Side-chain replacements in a minibinder against a bacterial Rrf2 family protein

A tyrosine on a strand, the only tyrosine in the target, stood out in a site otherwise formed largely by helices and a loop of glycine and proline. The target was a putative Rrf2 family DNA-binding protein from bacteria, possibly a single domain of it, and the binder had 87 residues. All structures and effects on binding described here were computed, and should be read as plausible estimates rather than measurements.

Target sequence: MRLEITQRADLAVRALVVLHRAPTRLKSVDLAAALGTTAGFVPQVMGPLVREGWVRSVPGPTGGYEPVRDIDALNVLDVVEAVDGPTDSGRCVVADRPCAATEPCALHVAWGRARRELVTSLKTMSVGALAVTT

Starting binder sequence: SRFLRAFRRLSPKAQRIILDFARRILEKNGGDREKAAEDLADYYDWLYIEVYLEAGYGDKPYEEQENFYEFFDILYESLEAIFEYLQ

Predicted complex (target, then binder):
Amino acid sequence: MRLEITQRADLAVRALVVLHRAPTRLKSVDLAAALGTTAGFVPQVMGPLVREGWVRSVPGPTGGYEPVRDIDALNVLDVVEAVDGPTDSGRCVVADRPCAATEPCALHVAWGRARRELVTSLKTMSVGALAVTT
Amino acid sequence: SRFLRAFRRLSPKAQRIILDFARRILEKNGGDREKAAEDLADYYDWLYIEVYLEAGYGDKPYEEQENFYEFFDILYESLEAIFEYLQ
Repeated sequence: MRLEITQRADLAVRALVVLHRAPTRLKSVDLAAALGTTAGFVPQVMGPLVREGWVRSVPGPTGGYEPVRDIDALNVLDVVEAVDGPTDSGRCVVADRPCAATEPCALHVAWGRARRELVTSLKTMSVGALAVTT
Repeated sequence: SRFLRAFRRLSPKAQRIILDFARRILEKNGGDREKAAEDLADYYDWLYIEVYLEAGYGDKPYEEQENFYEFFDILYESLEAIFEYLQ
């Protein structure tokens, strides 16, 4: 069984922490170094964050990425869902089809409980809190 | 070419945004491809994000998103390549 967050979602959370701490806007090479990834991959991570309005991409020689106001209040769940989509797909974990409301799969209750605990944990983690502790 | 094959897999809107931008950068640099490529390097991330948003790649099927990622990886490796196709 797998409960996992994608590499892009992990890097997106970490990118917001790095940007929260940074004294100035950062280019892809600077973010890549801080994240342990390649500069070419950084825009793939940042695209969803810019789409949500949390990060701004500034063009030109003095450009880069910068936070758009007060990202420290964002919780990790919001970031993960912006990158990977909603954690509740509505699909059966056993049969990989929509869970029927009238005939849930054998693992429906247990899996639902585990997912709710994961969601709760991610909601209580904020970018600001991660920036202080890491 | 590898570049052209990757470019052709992009949506028509993505192709238009990329070519329009490349033409403006090349014109700004007086048709000098090497200077245009150096200039384009400062805009690579911004162009990536602009195409991603305006062509709606975040909402496309996984395969189409992979085509987008592949093209930009190829462009990153050789920024001058796009200007060869603008004449």

The starting design presented mainly its third helix, with support from the fourth. Each trial made one or more replacements in the best design so far and was compared with it.

1. Aspartate 45 to valine, with isoleucine 49 to glutamate, was expected to reduce affinity greatly. The binder's Asp45 had hydrogen bonded to the target's Ser28 and Tyr65, while its Ile49 lay against the target's Pro43, Val50 and Ser57. The variant had no reliable placement and was dropped. Valine cannot make those bonds, and glutamate brought charge to a largely nonpolar patch, so either could have been responsible.

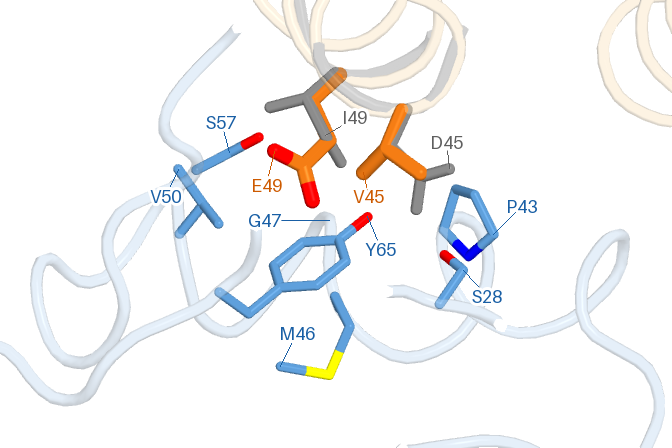
Aspartate 45 to valine and isoleucine 49 to glutamate near the target's Ser28, Pro43, Val50 and Tyr65, with old side chains in gray, new ones in orange and target residues in blue. Only one of the repeated predictions is pictured each time, with dashes for its possible hydrogen bonds; the text follows the consensus of the predictions, so the two can differ.

2. With alanine 41 to glutamate and tyrosine 52 to aspartate, the design was predicted to bind more tightly. Position 41 had no steady contact before or after. The binder's Tyr52 had rested on the target's Gly47 and Pro48, whereas Asp52 formed a salt bridge with the target's Arg51. That charge pairing was the likelier cause, although it was not isolated. Both replacements were carried forward.

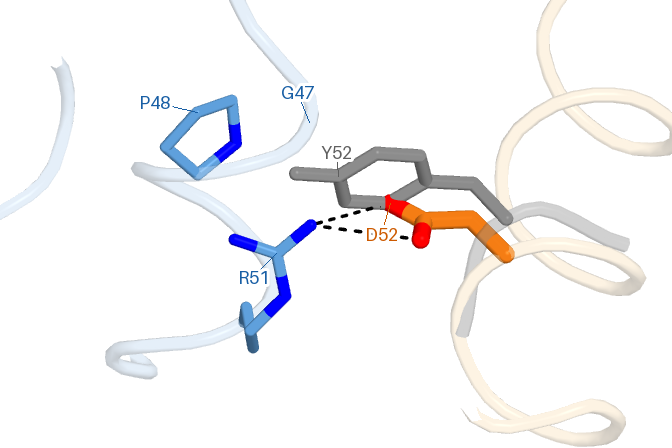
Tyrosine 52 to aspartate, with the target's Gly47, Pro48 and Arg51.

3. Aspartate 45 to histidine and leucine 53 to glutamate gave what was expected to be a much weaker binder. Both original residues touched the target, Asp45 at Ser28 and Tyr65, and Leu53 at Arg51. Glutamate might have paired with that arginine, but no dependable complex emerged. The pair was discarded, with the loss attributable to neither alone.

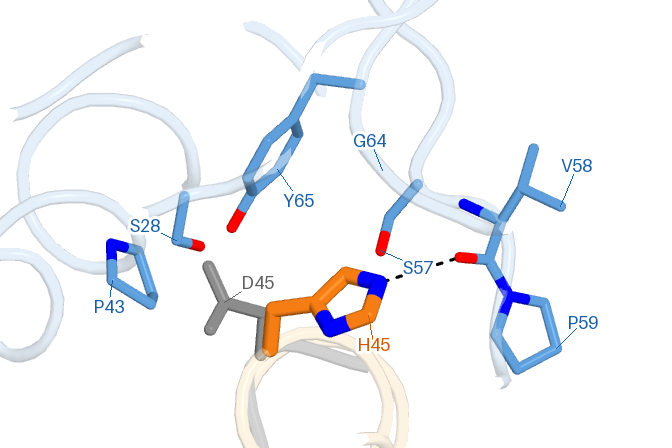
Aspartate 45 to histidine, with the target's Ser28, Pro43 and Tyr65.

4. Aspartate 45 to glutamate, made alone, was predicted to weaken binding severely. The charge was preserved, yet the binder could no longer be placed with confidence. An extra methylene group probably carried the carboxylate beyond the position where it could accept hydrogen bonds from the target's Ser28 and Tyr65 together. Aspartate was retained.

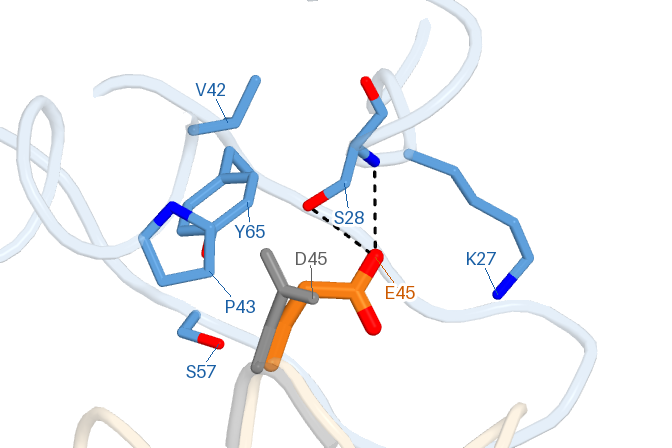
Aspartate 45 to glutamate, with the target's Ser28, Pro43 and Tyr65.

5. A large fall in affinity was expected from aspartate 42 to glycine. The binder's Asp42 had lain against the target's Gly60 and Pro61, with a backbone-to-backbone hydrogen bond to Gly60. Glycine could in principle make the same bond, so the uncertain placement of this variant may have reflected lost side-chain packing or a more flexible helix. It was not kept.

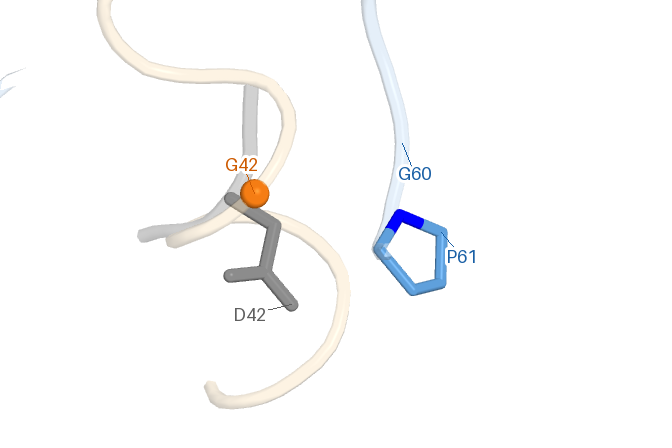
Aspartate 42 to glycine, with the target's Gly60 and Pro61.

6. Aspartate 45 to asparagine was predicted to bind far more weakly. Asparagine is close to aspartate in size, but is neutral and exchanges an accepting oxygen for a donating amide group. No trustworthy arrangement was found, and aspartate stayed. Together with trial 4, this suggested that the hydroxyls of the target's Ser28 and Tyr65 called for both a carboxylate and a short reach.

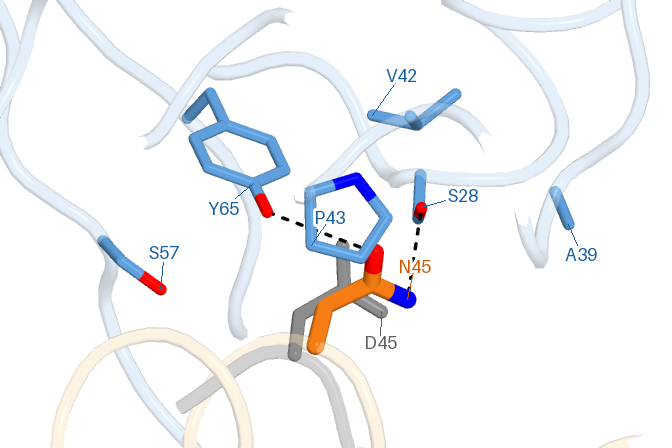
Aspartate 45 to asparagine, with the target's Ser28, Pro43 and Tyr65.

7. Aspartate 52 to phenylalanine was expected to reduce affinity sharply. It removed the salt bridge to the target's Arg51 and left the binding mode unresolved, so it was rejected. The result was consistent with a preference for negative charge here. Bulk alone was an unlikely explanation, since tyrosine had fitted in the starting design.

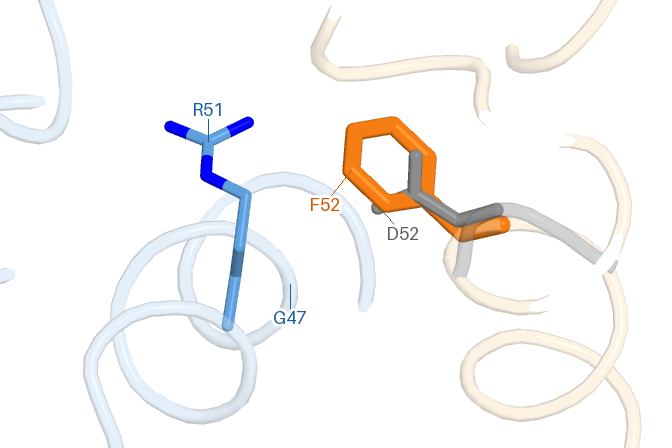
Aspartate 52 to phenylalanine, with the target's Gly47 and Arg51.

8. Combining aspartate 42 to glycine with tyrosine 48 to threonine produced a design predicted to be a far weaker binder. The binder's Tyr48 had covered the target's Pro43 and Gln44, which a small threonine would struggle to do. However, glycine 42 alone had already left the complex ill defined, so the same result here said little about threonine. Neither was adopted.

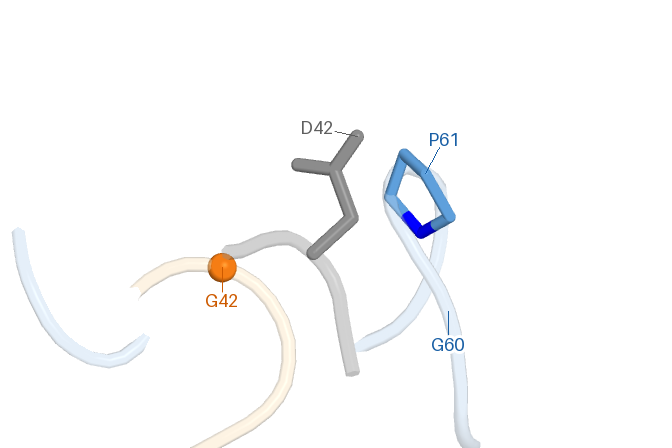
Aspartate 42 to glycine, with the target's Gly60 and Pro61.

9. Tyrosine 48 to histidine, with isoleucine 49 to glutamate, was expected to lower affinity greatly. A smaller, more polar ring replaced the one on the target's Pro43 and Gln44, and a charge replaced the hydrocarbon then touching its Val50 and Tyr65. The variant found no convincing position and was set aside. Glutamate 49 was suspect after trial 1, but was never tested alone.

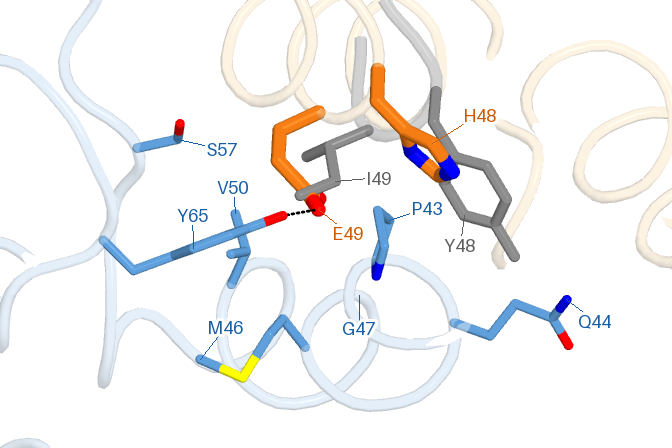
Tyrosine 48 to histidine and isoleucine 49 to glutamate, with the target's Pro43, Gln44, Val50 and Tyr65.

10. The design carrying tyrosine 76 to threonine was predicted to bind more weakly. From the binder's fourth helix, Tyr76 had reached the target's Gly40, whereas Thr76 made no lasting contact. Glycine leaves the backbone exposed for a flat ring to lie on, and threonine was presumably too short to get there. Tyrosine was kept.

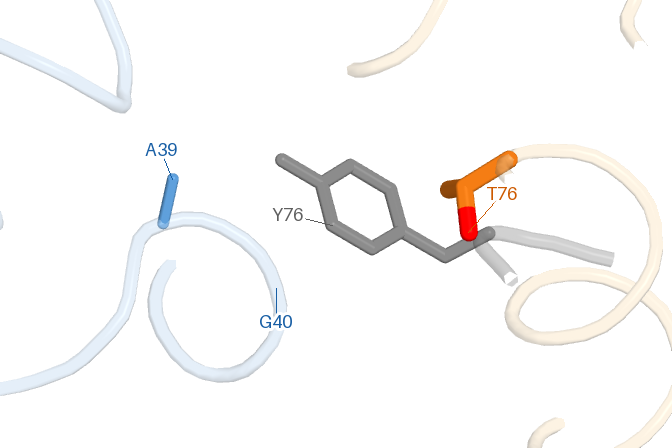
Tyrosine 76 to threonine, with the target's Ala39 and Gly40.

11. Aspartate 52 to serine and tyrosine 69 to leucine were together expected to reduce affinity. The binder's Ser52 lost the salt bridge to the target's Arg51. Its Leu69 still touched the target's Gln44, but lacked the hydrogen bond that Tyr69 had made to the target's Arg8. Either lost link to an arginine could have mattered, and both replacements were abandoned.

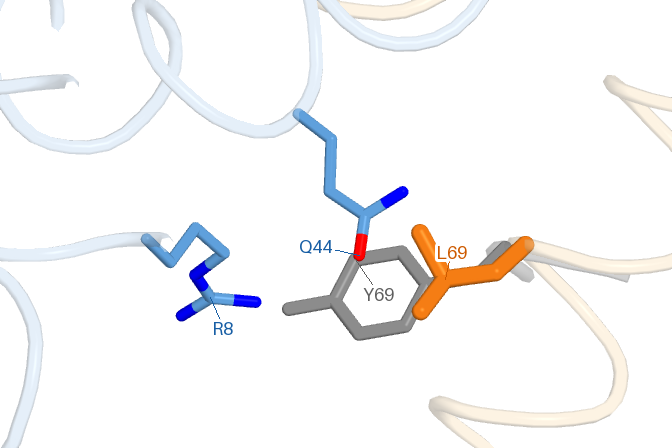
Tyrosine 69 to leucine, with the target's Arg8 and Gln44.

12. Isoleucine 49 to threonine was expected to make a weaker binder. Threonine kept the contact with the target's Val50 but not with Tyr65. The binder's Asp45 and Tyr69 also lost their hydrogen bonds to the target's Tyr65 and Arg8, respectively, although new bonds appeared to the target's Ser28 backbone and Gln44. Isoleucine was retained; its larger nonpolar side chain probably helped to seat the helix.

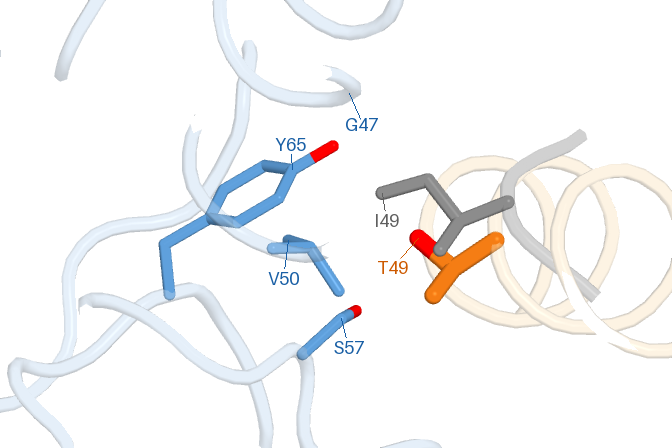
Isoleucine 49 to threonine, with the target's Val50, Ser57 and Tyr65.

13. Tryptophan 46 to serine was expected to enhance affinity. Both side chains touched the target's Pro59, so the large ring was unnecessary for that contact. In the fourth helix, the binder's Tyr69 gained packing against the target's Arg8, and its Asp73 bonded to the target's Gln44. Meanwhile, the binder's Asp42 lost its contacts with the target's Gly60, including the backbone bond, and its Ile49 left the target's Tyr65. Removing bulk may have let the binder settle differently. Serine was carried forward.

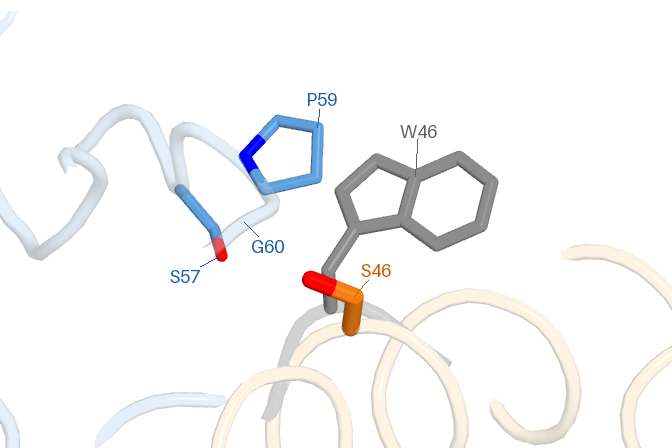
Tryptophan 46 to serine, with the target's Ser57, Pro59 and Gly60.

14. Tighter binding was predicted for tyrosine 43 to tryptophan. The binder's Tyr43 had by then covered the target's Gly60 and Pro61, and tryptophan extended the coverage to Pro59. A broad aromatic face plausibly suited this run of proline rings and exposed backbone. The binder's Ser46 also gained a hydrogen bond to the target's Gly60 backbone, and its Ile49 regained the target's Ser57. This became the best design so far.

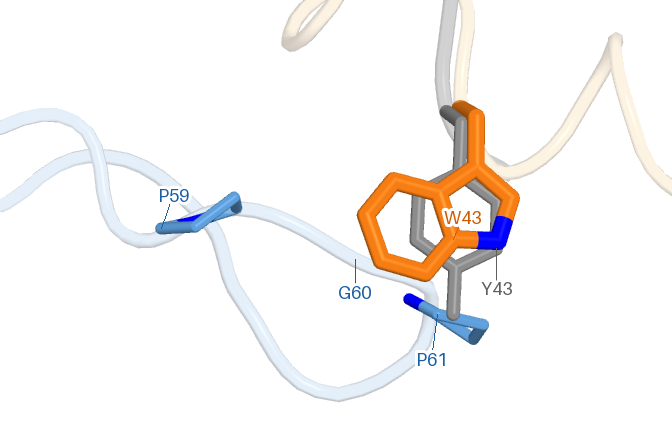
Tyrosine 43 to tryptophan, with the target's Pro59, Gly60 and Pro61.

15. Leucine 53 to valine was predicted to bind much more weakly. The binder's Leu53 had leaned on the target's Arg51, whose side chain offers a hydrocarbon stretch as well as a charge. Valine, shorter and less favorable in a helix, made no steady contact. Lost reach was a reasonable explanation, and leucine remained.

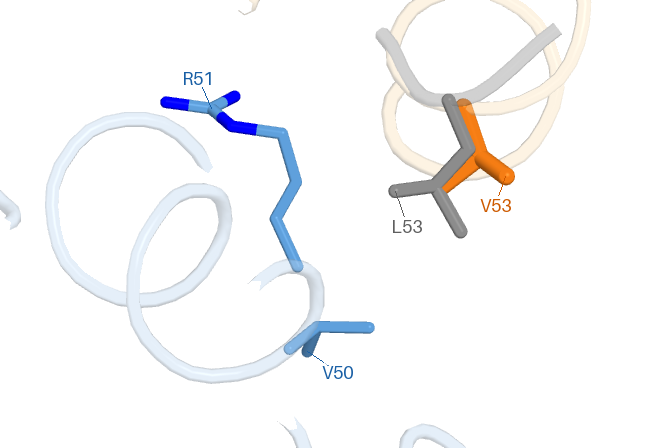
Leucine 53 to valine, with the target's Val50 and Arg51.

16. Serine 46 to proline, with tyrosine 48 to methionine, was expected to cut affinity substantially. The binder's Pro46 still touched the target's Pro59, and its Met48 the target's Pro43 and Gln44. However, the hydrogen bond to the target's Gly60 disappeared, and the binder's Asp42 and Trp43 both left the target's Pro61. Proline may have distorted the helix, though the lost ring at position 48 could also have contributed. The pair was dropped.

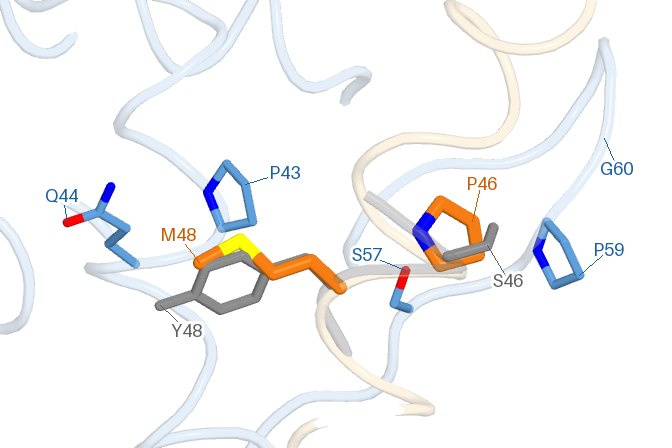
Serine 46 to proline and tyrosine 48 to methionine, with the target's Pro43, Gln44, Pro59 and Gly60.

17. With tyrosine 48 to phenylalanine and leucine 86 to isoleucine, the design was expected to be a stronger binder. The binder's Phe48 packed against the target's Pro43 and Gln44 just as tyrosine had, suggesting that the hydroxyl was dispensable. Position 86, in a loop, had no steady contact in either form. The contacts did not explain the gain, and both replacements were kept.

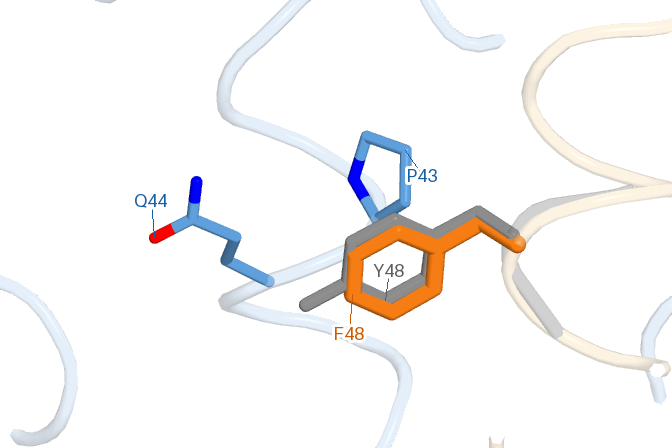
Tyrosine 48 to phenylalanine, with the target's Pro43 and Gln44.

The design from trial 17 was the best overall. It had a confidently modelled interface and was predicted to bind far more tightly than the start, from which it differed by Glu41, Trp43, Ser46, Phe48, Asp52 and Ile86.

Final binder sequence: SRFLRAFRRLSPKAQRIILDFARRILEKNGGDREKAAEDLEDWYDSLFIEVDLEAGYGDKPYEEQENFYEFFDILYESLEAIFEYIQ

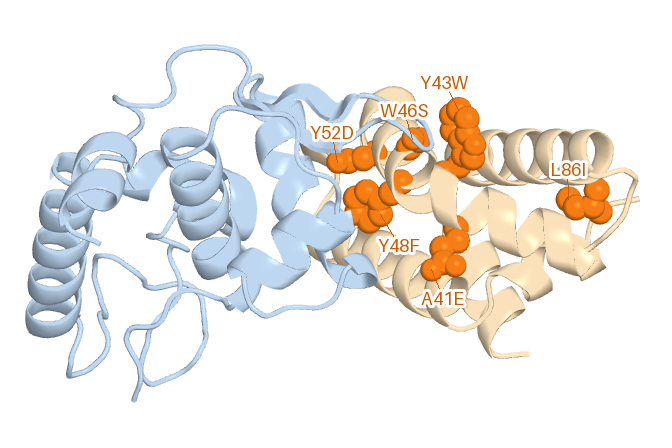
The whole final complex, with the target in pale blue, the binder in pale orange and the side chains that differ from the start as orange spheres.

The predictions favored an interface built on the binder's third helix. Position 45 needed aspartate to bond with the target's Ser28 and Tyr65. Beside it, they favored nonpolar Ile49 against the target's Val50 and, less certainly, an aromatic ring at 48 over the target's Pro43 and Gln44. The target's Pro59 to Pro61 loop was best met by a broad Trp43, a small Ser46 and a retained Asp42, and its Arg51 by the charge of Asp52 and the reach of Leu53. On the fourth helix, Tyr76 was preferred over the target's Gly40, while Glu66, Tyr69 and Asp73 engaged the target's Arg8 and Gln44 without having been tested individually.

The predictions argued against even close substitutes for aspartate at 45, glycine at 42, phenylalanine at 52, and shorter side chains at 49, 53 and 76. Glutamate at 49 and proline at 46 also looked unfavorable, though each was seen only alongside another replacement.